Client: Which surface of the target does the binder cover?

Consultant: A mostly helical face of a DUF2059 domain-containing protein from Flavobacterium, where acidic side chains mix with aromatic and aliphatic ones. Nothing here is measured in a lab: structures and outcomes alike are computed.

Client: Here is the target: MPVLPVKAQDDSFKKDVNELIKLMGVVEQTEHTREDKILSVSPENEAEFTKKLDSLLVVYNKKVEEHFLEKYTHEEVKDIIKFYNSPLGKKFSAENKSYITAYDEAKSLFYEKMGDLQYYVRVGKYKIEE

And the starting minibinder, 74 residues long: SRIAEIVEELIAEFKAIADAGLPPEQSRNRQEGVKYKYLAALFANDVSPEEKLRVRRRFKDTVWAAKEEADARA

Each swap is made in the binder, on the best version so far, the working design. Q26, in its second helix, hydrogen-bonds to target D116 and lies against Y119. Would Q26→E likely compromise the hold?

Consultant: Unlikely; the predicted hold tightens. E26 keeps Y119 and forms a salt bridge with target R122, replacing binder E25 there. An acid seems well placed beside that arginine. This becomes the working design.

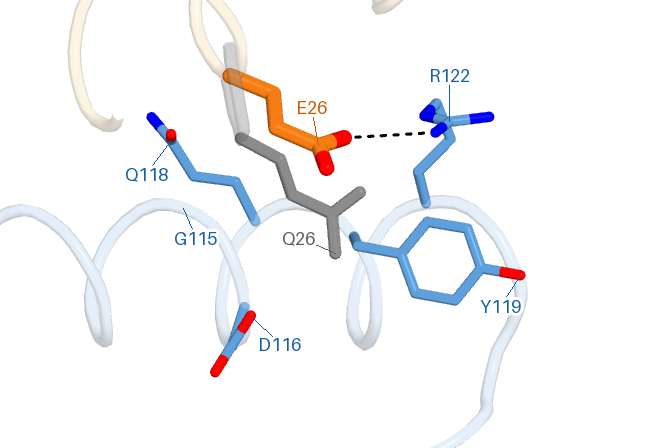
Q26→E near target D116, Y119 and R122, with the old side chain gray, the new one orange and target residues blue. Throughout, dashed lines are the polar contacts of just the one model drawn; the text goes by what most predictions agree on, which may be fewer bonds.

Client: In that same helix, N29 touches target Y111 and M114 and hydrogen-bonds to Q118, while L39 rests on target E35. What does N29→A + L39→I do to binding?

Consultant: It weakens predicted binding sharply. A29 reaches only M114, and I39 shifts to target D36 and D104. Lost reach and altered shape could both contribute.

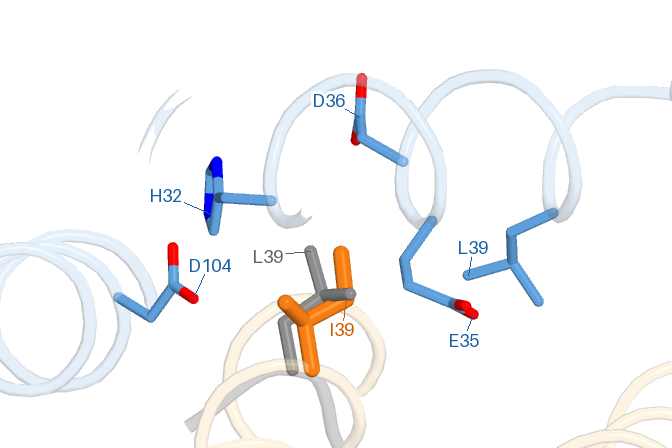
L39→I beside target E35, D36 and D104.

Client: Loop residue D46 has no steady contact. R56, in the third helix, forms salt bridges with target E35 and E46 and touches I38. Is the D46→N + R56→M variant worse at binding?

Consultant: Yes, it is predicted to be worse. N46 stays clear of the target, and M56 merely touches E46. Losing both salt bridges is the likely cost, though that swap isn't isolated.

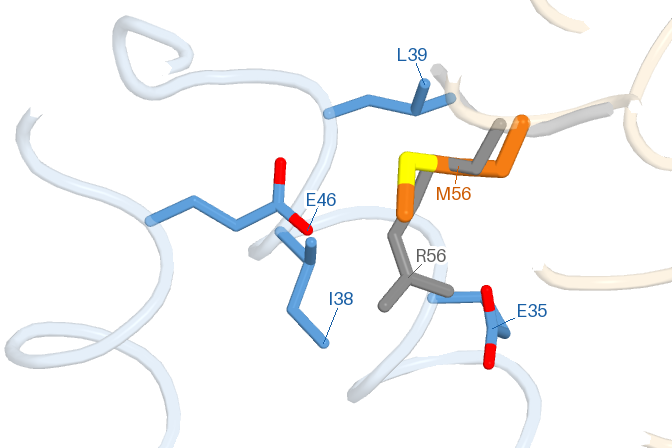
R56→M near target E35, I38 and E46.

Client: Binder Y38 lies against target L39, and N29 and L39 sit as before. True or false: N29→F + Y38→F + L39→I binds less tightly than the working design.

Consultant: True, far less tightly in the model. F29 touches target Y111, M114 and Q118 without the hydrogen bond, F38 keeps target L39, and I39 trades E35 for target D36 and L39. No single swap can be blamed.

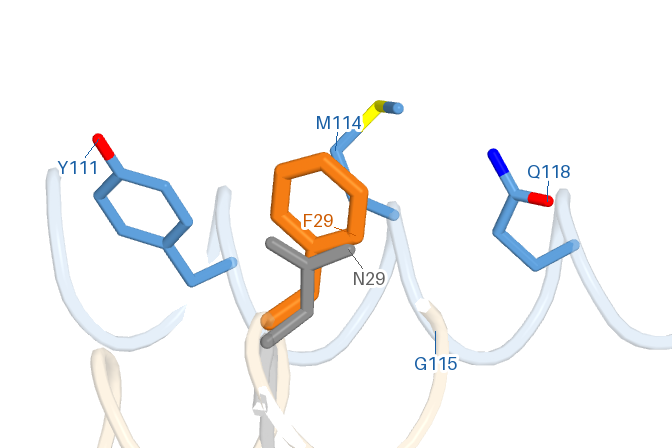
N29→F among target Y111, M114 and Q118.

Client: A44, in the second helix, only grazes target T101. Does A44→P reduce the hold?

Consultant: Yes, the computed hold is reduced. P44 settles against T101, but binder K52 loses touch with target E35. Proline lacks a backbone amide hydrogen and may distort the helix.

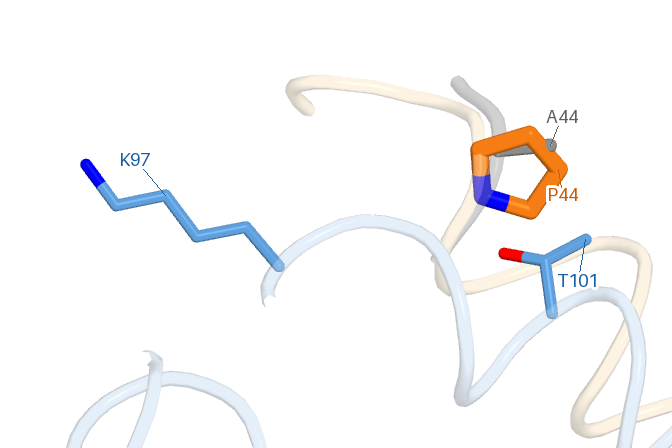
A44→P near target K97 and T101.

Client: K52, in the third helix, pairs with target E31 and, like binder L39, touches E35. Would L39→I + K52→R likely compromise the hold?

Consultant: Yes, the prediction says so. I39 moves to target D36, L39 and D104. R52 touches E35 but loses the E31 salt bridge, and binder K35 loses its bridge to D36. Keeping a positive charge apparently doesn't guarantee keeping its partner.

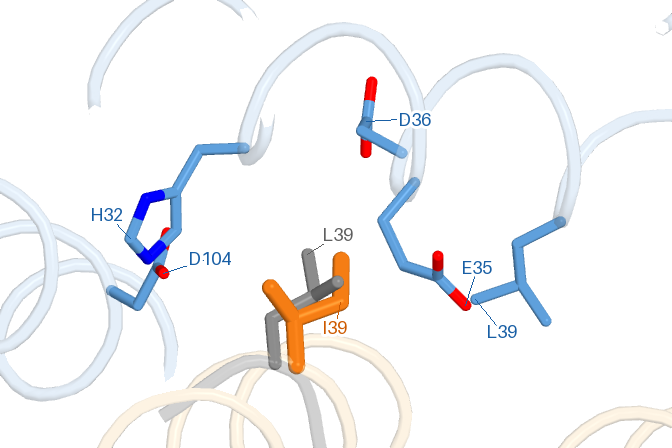
L39→I near target D36, L39 and D104.

Client: In the second helix, G33's backbone hydrogen-bonds to target S108, and Y36 meets D104, K107, S108 and Y111. Binder E50 has no steady contact. What does G33→A + Y36→W + E50→D do?

Consultant: It strengthens predicted binding. A33 keeps the hydrogen bond and nestles against target S108, Y111 and E112. W36 adds Y103 to the tyrosine's partners, while D50 stays off the interface. Fuller packing is the probable reason, and alanine also favors a helix, but the credit is shared. All three join the working design.

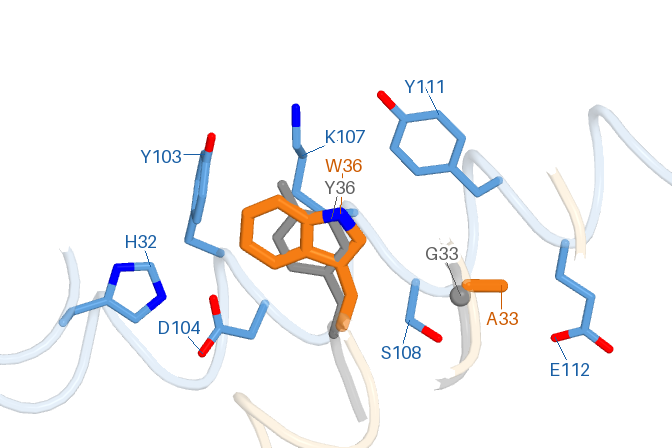
G33→A + Y36→W beside target Y103, D104, K107, S108, Y111 and E112.

Client: A44 still just brushes target T101. Is the A44→V variant worse?

Consultant: Yes, worse by prediction. V44 presses on T101, and binder A40 loses its packing against target D104. Branching close to the backbone may sit awkwardly in this helix.

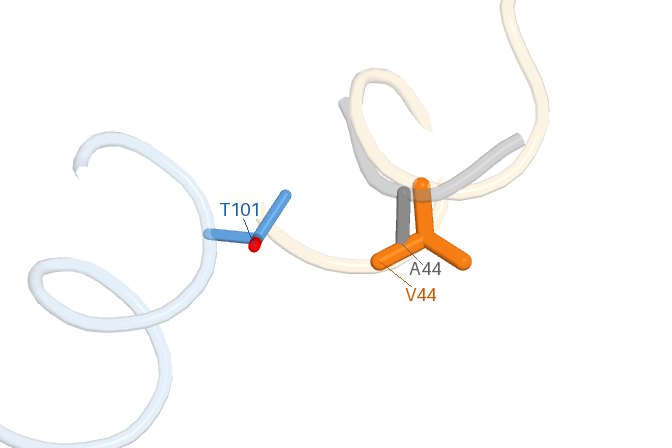
A44→V beside target T101.

Client: N29 now touches target M114 and hydrogen-bonds to Q118; binder E68 has no steady contact. True or false: N29→F + E68→R binds less tightly.

Consultant: False; it is expected to bind more tightly. F29 spreads over target Y111, M114 and Q118, while R68 only skims E44. A ring plausibly suits that aromatic and methionine patch. If so, the earlier loss with F29 reflects its companion swaps or different surroundings, though F29 is never tried alone. Both swaps enter the working design.

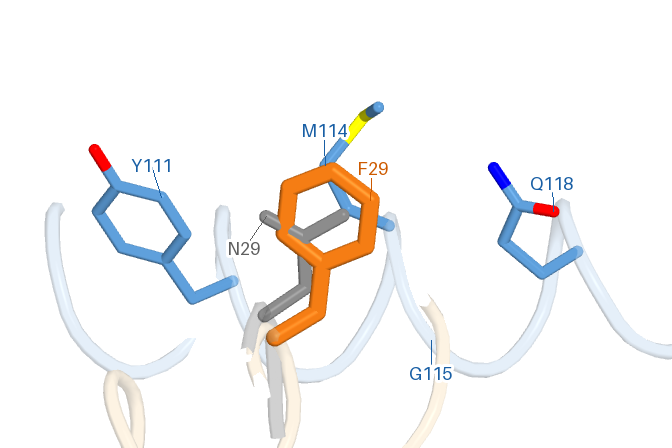
N29→F against target Y111, M114 and Q118.

Client: Binder L39 now touches target E35, D36 and L39. Does L39→I alone reduce the hold?

Consultant: Yes, the modelled hold is reduced. I39 loses E35, and binder A40 loses its backbone hydrogen bond to target D104. The two side chains are equally large and greasy, so shape probably matters: isoleucine branches nearer the backbone.

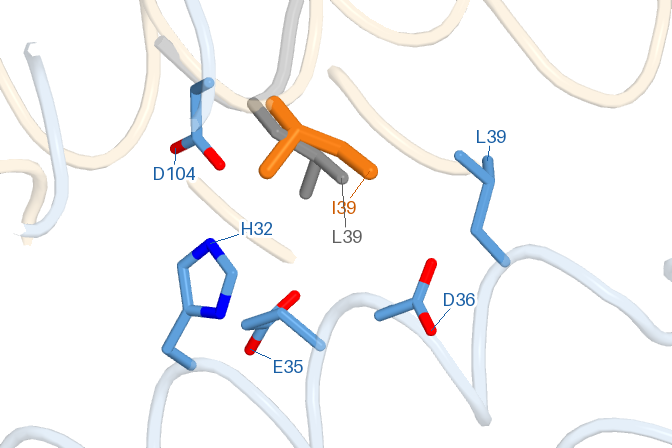
L39→I among target E35, D36 and L39.

Client: Binder E25, in the second helix, hardly reaches target Q118, and L39 is unchanged. Would E25→D + L39→I likely compromise the hold?

Consultant: Yes, going by the prediction. D25 remains marginal. I39 picks up target H32 but again loses E35, and the A40 hydrogen bond goes, as does W36's contact with target Y103. Shortening the acid doesn't offset the isoleucine.

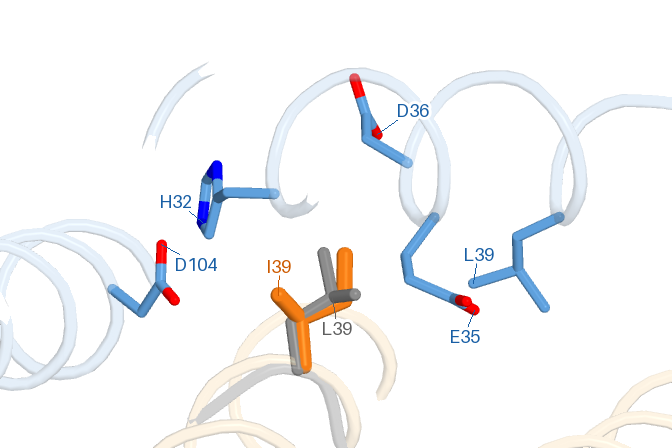
L39→I near target H32, E35 and D36.

Client: Y38 still rests on target L39, K52 pairs with target E31, and binder L39 keeps its place. What does Y38→F + L39→I + K52→R do?

Consultant: It greatly weakens predicted binding. F38 keeps its contact, but I39 leaves target E35, R52 gives up E31, and binder F43 loses target I100. Both variants carrying F38 fall steeply, so the tyrosine hydroxyl may matter, though the contacts don't show why.

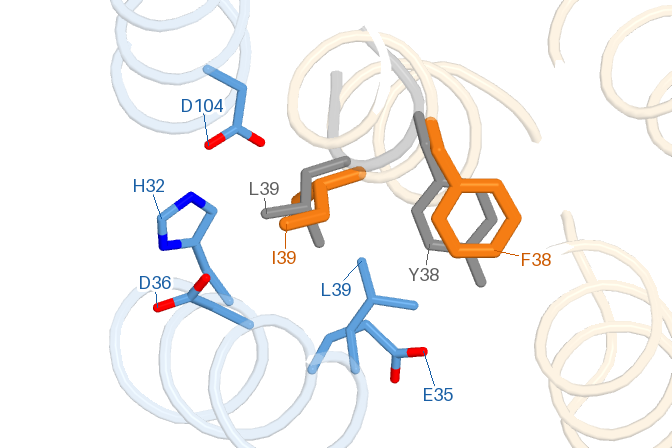
Y38→F + L39→I near target E35, D36 and L39.

Client: E32, in the second helix, lies against target Y111. D46 has no steady partner, and K52 has its E31 salt bridge. Is E32→Q + D46→L + K52→I worse?

Consultant: Yes, far worse in the prediction. The model can't place this variant with confidence, so there are no new contacts to interpret. Isoleucine cannot form that salt bridge, but any of the three could contribute.

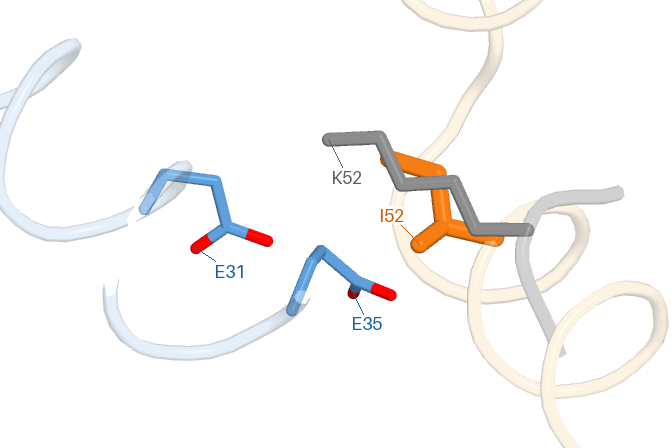
K52→I near target E31 and E35, with the variant overlaid on the earlier design's pose.

Client: E32 touches target Y111, and W36 spans Y103, D104, K107, S108 and Y111. W64, in the third helix, covers target V41, S42 and P43 and hydrogen-bonds to the V41 backbone. True or false: E32→I + W36→A + W64→I binds less tightly.

Consultant: True, as computed. I32 keeps target Y111, but A36 retains only K107 and S108, and I64 only P43. Removing two broad rings and a hydrogen bond probably explains it.

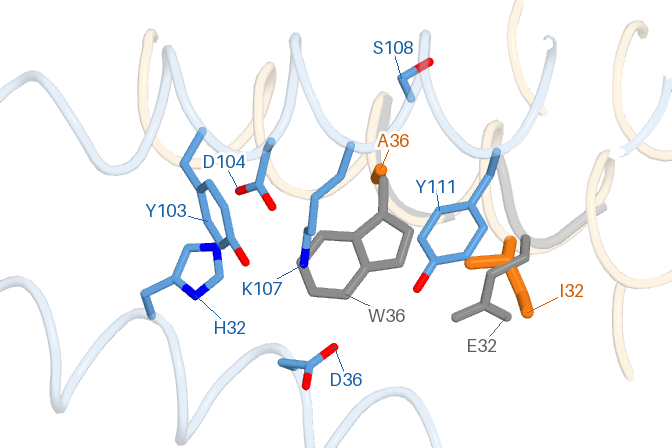
E32→I + W36→A near target Y103, D104, K107, S108 and Y111.

Client: F43, in the second helix, touches target E31, H32, E35 and I100, with binder E32 still on Y111. Does E32→Q + F43→I reduce the hold?

Consultant: Yes, the predicted hold drops. Q32 keeps target Y111. I43 keeps H32 and I100 and gains K97, but leaves E31 and E35. The ring seems better at spanning both target helices, although the charge lost at binder position 32 may count too.

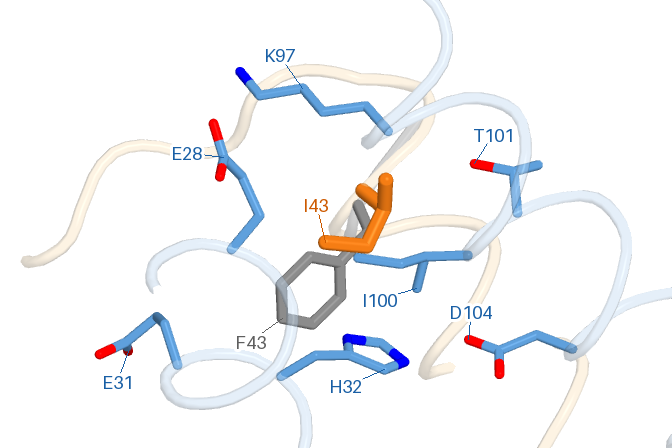
F43→I among target E31, H32, K97 and I100.

Client: A44 remains at the fringe of target T101. Would A44→K likely compromise the hold?

Consultant: Unlikely; the predicted hold stays about the same. K44 touches T101 and forms a salt bridge with target E105. Lysine suits a helix better than proline or valine, but an exposed bridge may add little. The working design keeps alanine.

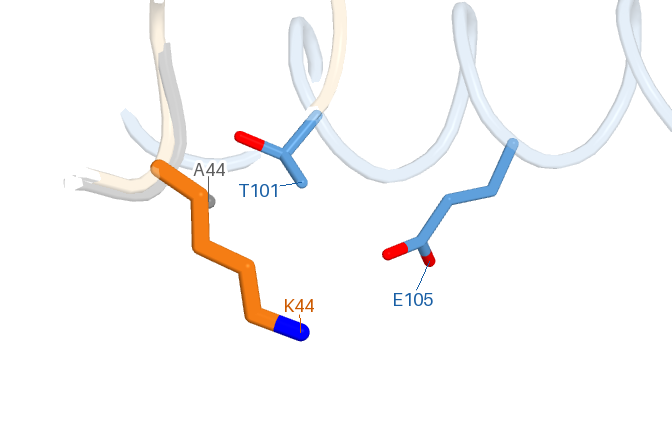
A44→K near target T101 and E105.

Client: Which design comes out best?

Consultant: The one carrying Q26→E + N29→F + G33→A + Y36→W + E50→D + E68→R. It is predicted to bind far better than the start, with a confidently modelled interface.

Its sequence is: SRIAEIVEELIAEFKAIADAGLPPEESRFRQEAVKWKYLAALFANDVSPDEKLRVRRRFKDTVWAAKREADARA

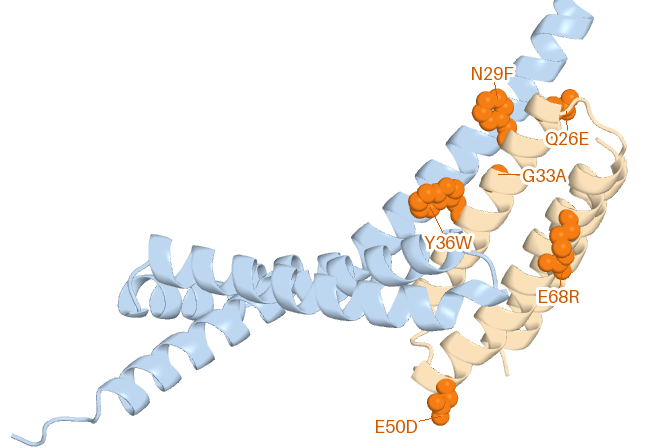
The final complex, target pale blue and binder pale orange, with side chains that differ from the start as orange spheres.

Client: So what does this target want from a binder?

Consultant: The predictions favor an acid at binder position 26 facing target R122, and close packing along the target helix from Y103 to Q118 by aromatic F29, small A33 and broad W36. On the neighboring target helix they favor leucine at binder 39, rings at 38 and 43, and positive K52 and R56 against target E31, E35 and E46. Binder W64 covers the target's V41–P43 turn. Most of these preferences are inferred from grouped swaps.

They disfavor isoleucine at binder 39, proline or valine at 44, and combinations that strip away the large rings or the salt bridges from 52 and 56.